Biochemist: The target is the type-1 glutamine amidotransferase domain of GMP synthase from Rhodopseudomonas palustris.

Target sequence: KILIVDFGSQVTQLIARRVREEGVYSEIVPFQKAEAAFAEMKPKAVILSGGPASVLDADAPAAPMAILEAGVPVLGICYGEQTLAKQLGGTVEAGHHREFGRATIEITDDCALFDGVWQKGGTYDVWMSHGDRVTKLPDGFRGVAKAPGSPISVIADDKRKFYATQFHLEVVHTPDGAKILRNFVRKVAGLTGD

Starting binder: GRELSFEEFARLLVKELTREALRKYTGKDVDEKLLEEWAEKLFKEFYSYFKSLEANFPIFEDEEWKKDMVELMVEIIEANLDAQ

The two are predicted to dock like this:
Amino acid sequence: KILIVDFGSQVTQLIARRVREEGVYSEIVPFQKAEAAFAEMKPKAVILSGGPASVLDADAPAAPMAILEAGVPVLGICYGEQTLAKQLGGTVEAGHHREFGRATIEITDDCALFDGVWQKGGTYDVWMSHGDRVTKLPDGFRGVAKAPGSPISVIADDKRKFYATQFHLEVVHTPDGAKILRNFVRKVAGLTGD
Amino acid sequence: GRELSFEEFARLLVKELTREALRKYTGKDVDEKLLEEWAEKLFKEFYSYFKSLEANFPIFEDEEWKKDMVELMVEIIEANLDAQ
Repeated sequence: KILIVDFGSQVTQLIARRVREEGVYSEIVPFQKAEAAFAEMKPKAVILSGGPASVLDADAPAAPMAILEAGVPVLGICYGEQTLAKQLGGTVEAGHHREFGRATIEITDDCALFDGVWQKGGTYDVWMSHGDRVTKLPDGFRGVAKAPGSPISVIADDKRKFYATQFHLEVVHTPDGAKILRNFVRKVAGLTGD
Repeated sequence: GRELSFEEFARLLVKELTREALRKYTGKDVDEKLLEEWAEKLFKEFYSYFKSLEANFPIFEDEEWKKDMVELMVEIIEANLDAQ
């Protein structure tokens, strides 16, 4: 039971595919209907998809605050990272250094998301997507990975079990992406495919 | 003849890559209605990325880059169509 909040990306179906590969039920819901769907479904975790908008736009899509306050784990991907950070009090700025496509990240700290997959000090290939970037973290968050154009490319709040990446986990061009998504589903959210 | 804007160039390139992706997905000649639909969807998805590469224009002729894009497009198309 994972709710996937869709911000309008064609890759959102890949998130659902990765969750289904772990034997876990999920539903994709547009962000405008996410609060009602959350109340009805009562999901054990939420994934915030990527999307084409900028969080800096006046009418930028956002996750319902009721979901972020409900006490369930949350994973944000690309746009989902930026809106999660901004909505919780962080800062997102337009980037001078844009990074799209093949990139390498360095892991700067451990977190549950990386368990058995990525190690502190390691470098890994990802499919990066940002024109904007998180520049100030919300209270409770720490940066756990970086890239040249994204000094804070993965953020973690272990207390609330909120995690987010500025790169895609759902595409094959992030080779370990499925394993990271699996850790969110199984280790962070505590779900099994049975 | 007038010059193509970058946006017009990007639309044509996305359509070219989408055609190849659909051909790989179906294994057949491409249905033009499906091509028009997916070319528009994938243009909207990828235009910001293509725009970010404008200053490195030769990348759009790079065969490895094109292969990466087609592979990604196949994955997207497959996931969306199989979910129907």

Structural biologist: All structures and binding outcomes here are computed predictions, not measurements.

Biochemist: What does K28G do to the binder?

Structural biologist: Lys28, in a loop, has no steady target contact. The modelled interface is essentially unchanged. Glycine makes no contact either, and the starting design remains the current lead.

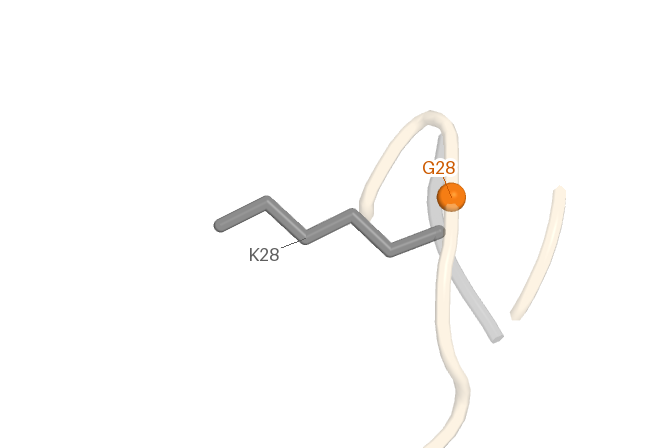
Close-up of K28G, with the old side chain gray and the new orange; target residues, blue elsewhere, are too distant to be drawn. In every panel, a dashed line is a polar contact in that particular model; some don't hold up in repeat predictions, and the text doesn't count them.

Biochemist: And Y49W with F57W?

Structural biologist: Tyr49, in helix 2, rests against the target's Phe100 and Gly101, while Phe57, in helix 3, has no steady partner. The modelled interface improves, and both substitutions enter the current lead. Trp49 keeps those contacts, reaches the target's Trp127, Ser129 and His130, and hydrogen-bonds to its Glu99 backbone. Trp57 stays out of contact. The larger ring at 49 is the likelier cause, though neither substitution appears alone.

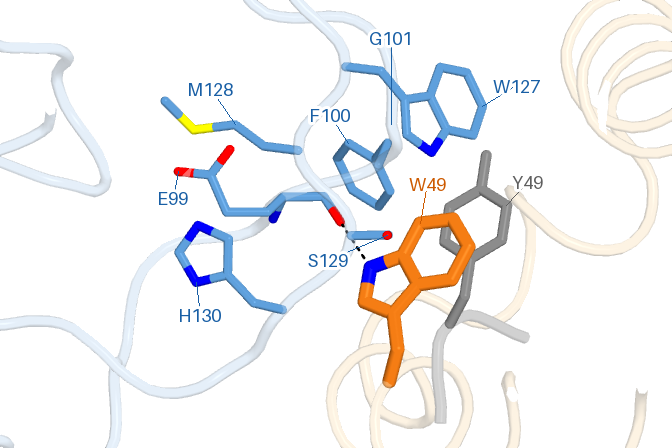
Y49W beside target residues Glu99, Phe100, Gly101, Trp127, Ser129 and His130.

Biochemist: How does I76L fare?

Structural biologist: Ile76, in helix 4, lies against the target's Gln10 and Val11. This mutant improves the modelled interface and becomes the current lead. Leucine also reaches the target's Leu14, although that contact does not persist in later models. The binder's Asp82 pairs with the target's Arg17, and its Ala83 meets Gln13, so leucine's different branching may seat the helix better.

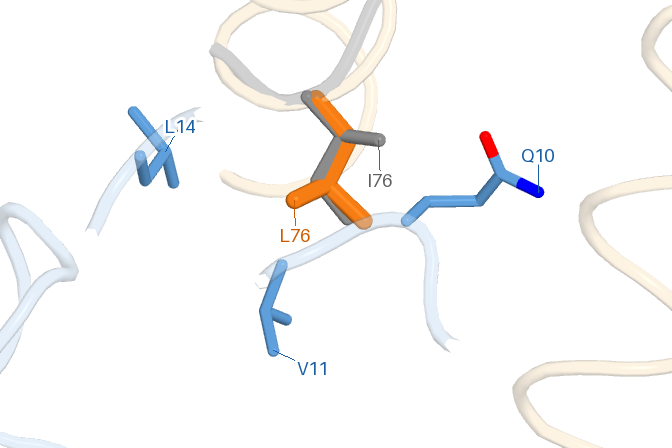
I76L with the target's Gln10, Val11 and Leu14.

Biochemist: What about E78D?

Structural biologist: In the current lead, Glu78 of helix 4 only grazes the target's Arg17. The modelled interface improves, so the substitution is kept. Asp78 forms a salt bridge with that arginine, probably because the shorter side chain holds its charge in a better position.

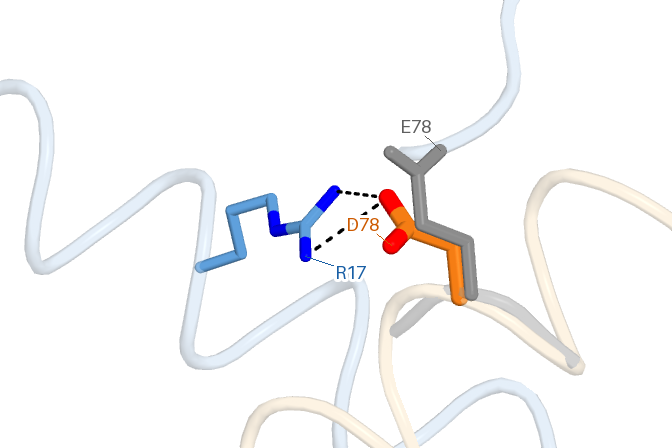
E78D next to the target's Arg17.

Biochemist: Does K44H matter?

Structural biologist: Lys44, in helix 2, just brushes the target's Pro52. The modelled interface holds about level. Histidine is equally peripheral, and the current lead keeps lysine.

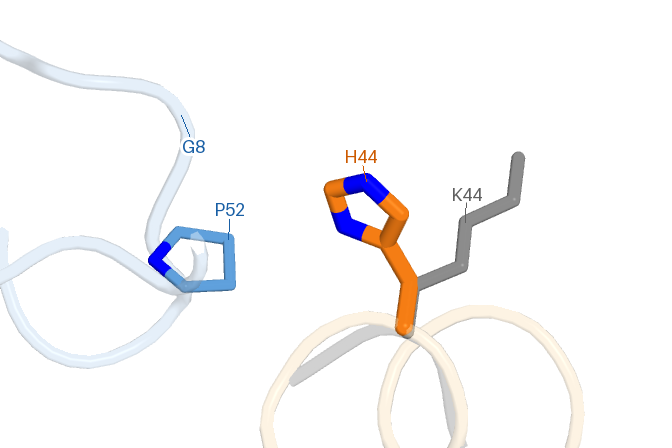
K44H near the target's Gly8 and Pro52.

Biochemist: What happens with D82E?

Structural biologist: Asp82, near the end of helix 4, forms a salt bridge with the target's Arg17. There is no real change in the modelled interface, so aspartate stays. Glutamate bridges to both Arg17 and Arg20 of the target, but charge pairs at an exposed edge may be worth little.

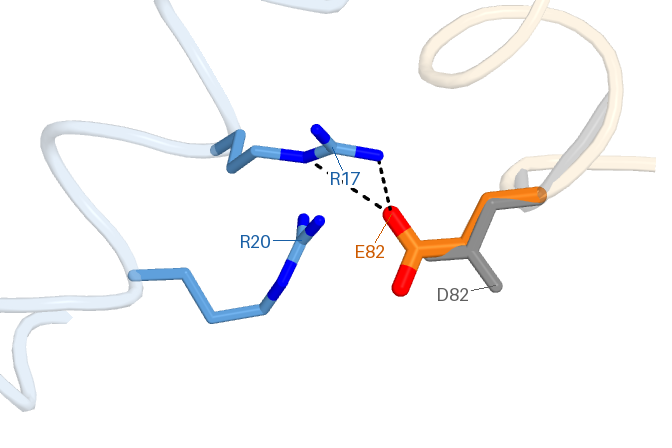
D82E with the target's Arg17 and Arg20.

Biochemist: And D78S?

Structural biologist: Asp78 is paired with the target's Arg17. The modelled interface deteriorates sharply, and the mutant is dropped. Serine hydrogen-bonds to the arginine but cannot balance its charge. Farther away, the binder's Trp49 loses the target's Glu99, Gly101 and Trp127, suggesting that the salt bridge helps position the whole binder.

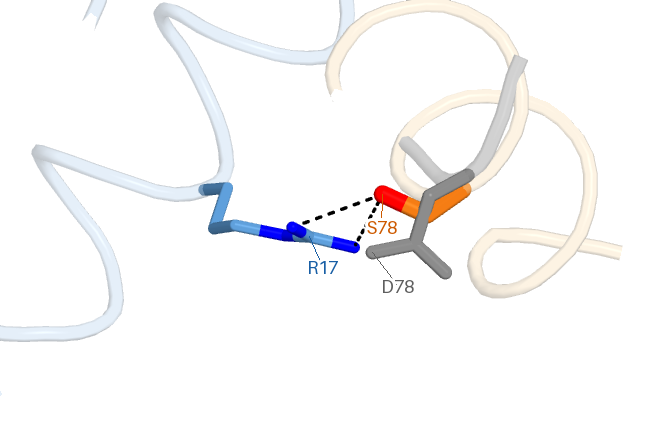
D78S beside the target's Arg17.

Biochemist: What comes of E75F?

Structural biologist: Glu75, in helix 4, touches the target's Leu14, Val171 and Val172, forms a salt bridge with Arg18 and hydrogen-bonds to the Val172 backbone. Here the modelled interface deteriorates badly, so glutamate stays. Phenylalanine retains only the packing against Leu14 and Val172, and the binder's Trp49 loses its hydrogen bond. The lost polar bonds or the ring's bulk could be responsible.

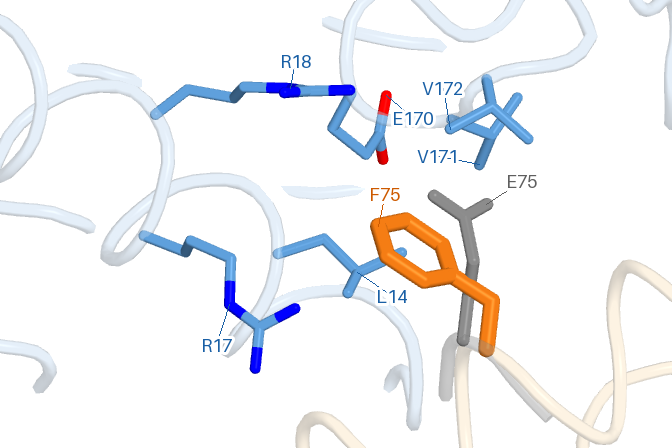
E75F among the target's Leu14, Arg18, Val171 and Val172.

Biochemist: How about K44R with L76Y?

Structural biologist: Lys44 skims the target's Pro52, and Leu76 nestles against its Gln10 and Val11. Together the substitutions make the modelled interface deteriorate severely, and neither is kept. No reliable binding arrangement emerges, so the new contacts are unknown. Tyrosine may be too large for that site, but its effect cannot be separated from the arginine's.

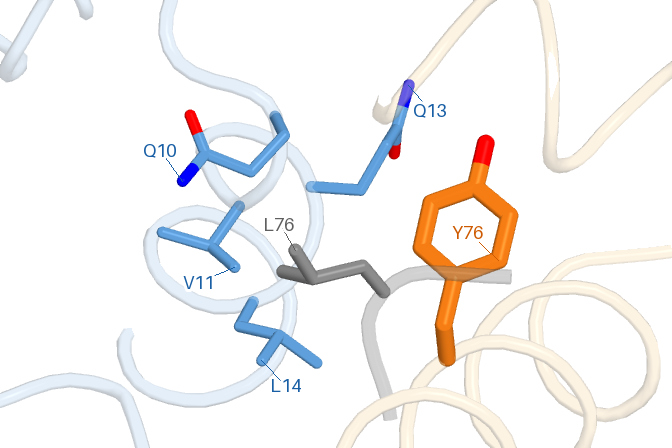
L76Y with the target's Gln10, Val11, Gln13 and Leu14.

Biochemist: What does I59V do?

Structural biologist: Ile59, in helix 3, leans on the target's Phe100. The modelled interface stays much the same, as the current lead is retained. Valine still reaches the ring, so the extra carbon seems dispensable.

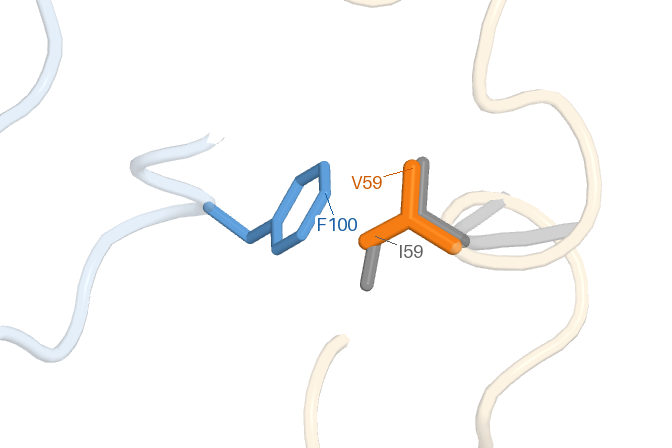
I59V beside the target's Phe100.

Biochemist: And W49Q with N80Y?

Structural biologist: Trp49 spans the target's Glu99 to Gly101, Trp127, Ser129 and His130. Asn80, in helix 4, hydrogen-bonds to the target's Gln10 backbone and touches Gln13. A large deterioration of the modelled interface follows, and both are discarded. Gln49 keeps only Phe100, while Tyr80 hardly reaches Gln10, which the binder's Trp38 and Lys41 also let go. Losing either the broad ring or the asparagine's bond could explain it.

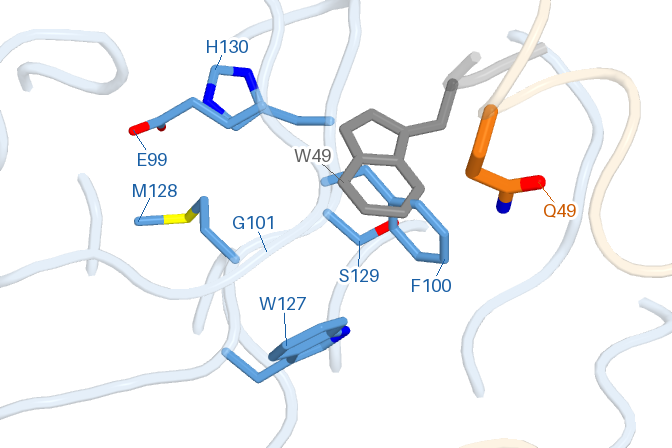
W49Q with the target's Glu99, Phe100, Gly101, Trp127, Ser129 and His130.

Biochemist: What about E75L?

Structural biologist: Glu75 bonds to the target's Arg18 and Val172 backbone while lying against Leu14 and Val171. The modelled interface is about unchanged, and the current lead stands. Leucine touches only Val172, so the polar bonds appear expendable. That makes bulk or shape the likelier problem with phenylalanine.

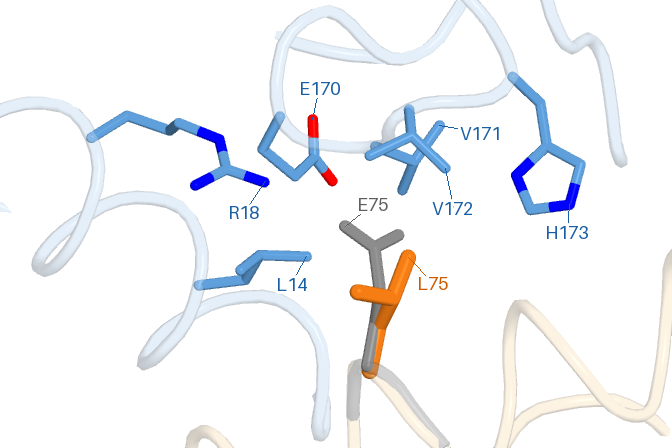
E75L near the target's Leu14, Arg18, Val171 and Val172.

Biochemist: How do M69D and A83V fare together?

Structural biologist: Both sit in helix 4, Met69 against the target's Trp127 and Ala83 against its Gln13. The modelled interface deteriorates drastically, and the pair is rejected. The binder has no dependable placement. Burying a charge beside Trp127 could be costly, though valine might also crowd Gln13.

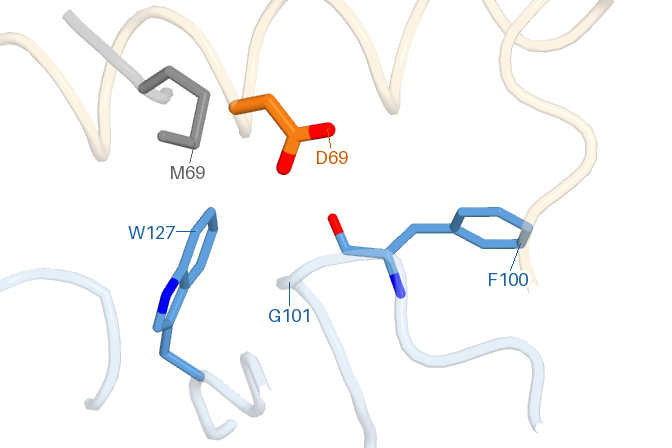
M69D laid onto the earlier design's pose, with the target's Phe100, Gly101 and Trp127.

Biochemist: And N56I with D82V?

Structural biologist: Asn56, in a loop, contacts the target's Arg98 and Phe100, and Asp82 pairs with its Arg17. This leaves the modelled interface roughly where it was, and neither is adopted. Ile56 keeps the same partners, while Val82 scarcely meets Arg17. The salt bridge from 82 looks optional, unless isoleucine offsets its loss.

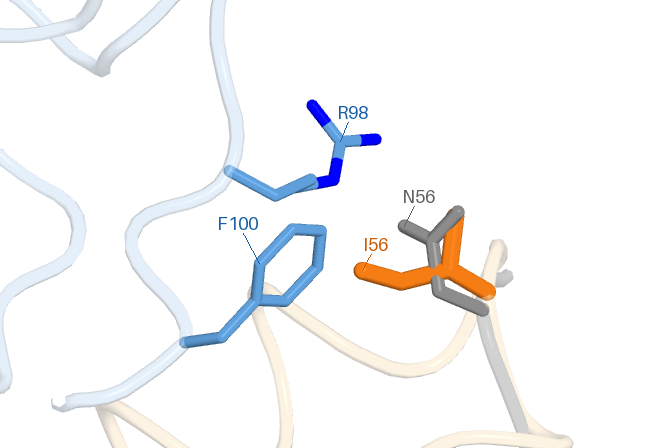
N56I beside the target's Arg98 and Phe100.

Biochemist: What does D78W give?

Structural biologist: Asp78 sets its negative charge against the target's Arg17. With this substitution the modelled interface deteriorates greatly, so aspartate stays. Tryptophan lies against the arginine without a salt bridge, and the binder's Trp49 loses the target's Trp127. As with serine, neutral contact seems a poor replacement for a well-placed charge.

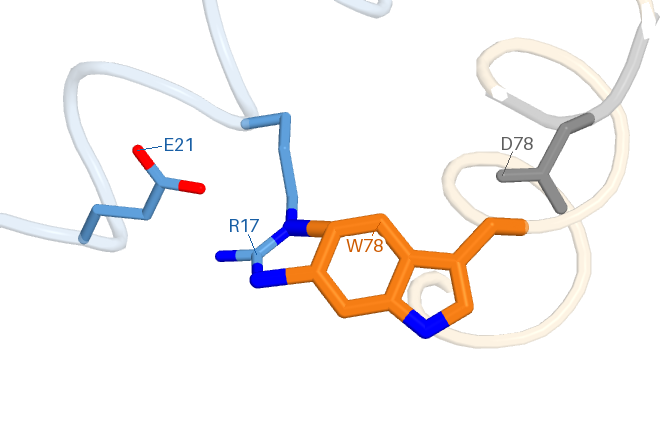
D78W with the target's Arg17 and Glu21.

Biochemist: And I59L with N80G?

Structural biologist: Ile59 touches the target's Phe100, and Asn80 holds its Gln10 backbone and Gln13. The modelled interface deteriorates steeply, and neither is carried forward. Both positions lose steady contact, and the binder's Trp49 slips from the target's Glu99, Gly101 and Trp127. Glycine may loosen the helix as well as removing a hydrogen bond, but leucine could share the blame.

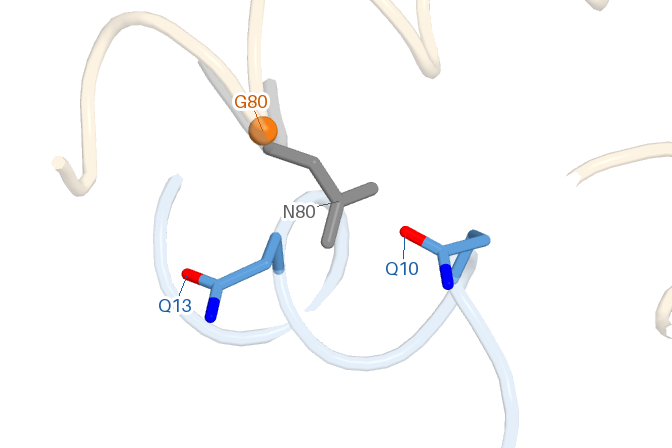
N80G near the target's Gln10 and Gln13.

Biochemist: Which design comes out best overall?

Structural biologist: The one carrying Y49W, F57W, I76L and E78D. Its modelled interface is confidently predicted and improves greatly on the start.

Final binder: GRELSFEEFARLLVKELTREALRKYTGKDVDEKLLEEWAEKLFKEFYSWFKSLEANWPIFEDEEWKKDMVELMVELIDANLDAQ

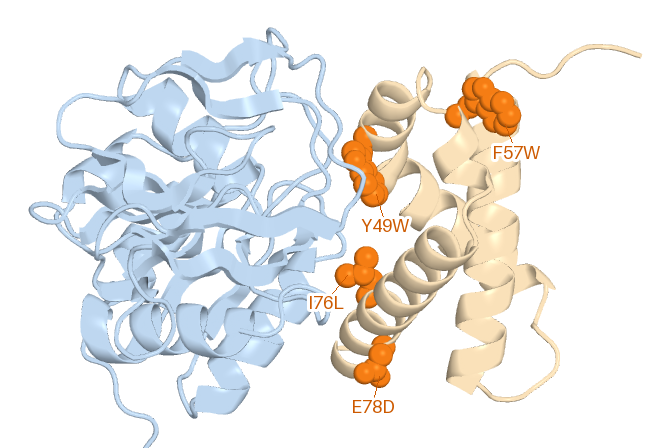
The whole final complex, with the target pale blue, the binder pale orange and side chains differing from the start as orange spheres.

Biochemist: So what does this target want from a binder?

Structural biologist: The predictions favor a broad aromatic side chain at binder position 49, covering the target's Phe100 and Trp127, with Met69 and Leu72 also against Trp127. Along helix 4 they favor leucine at 76 against the target's Gln10 and Val11, aspartate at 78 facing Arg17, and probably asparagine at 80 for the Gln10 backbone. The binder's Glu45 and Asp68 add polar links to the target's Ser9 and Arg102, though no mutant tests them.

Binder position 75 accepts glutamate or leucine, and 28, 44, 56, 59 and 82 tolerate at least some changes. The predictions argue against phenylalanine at 75 and neutral residues at 78. Less certainly, since these come from paired substitutions, they suggest avoiding tyrosine at 76, a charge at 69, and giving up Trp49 or Asn80.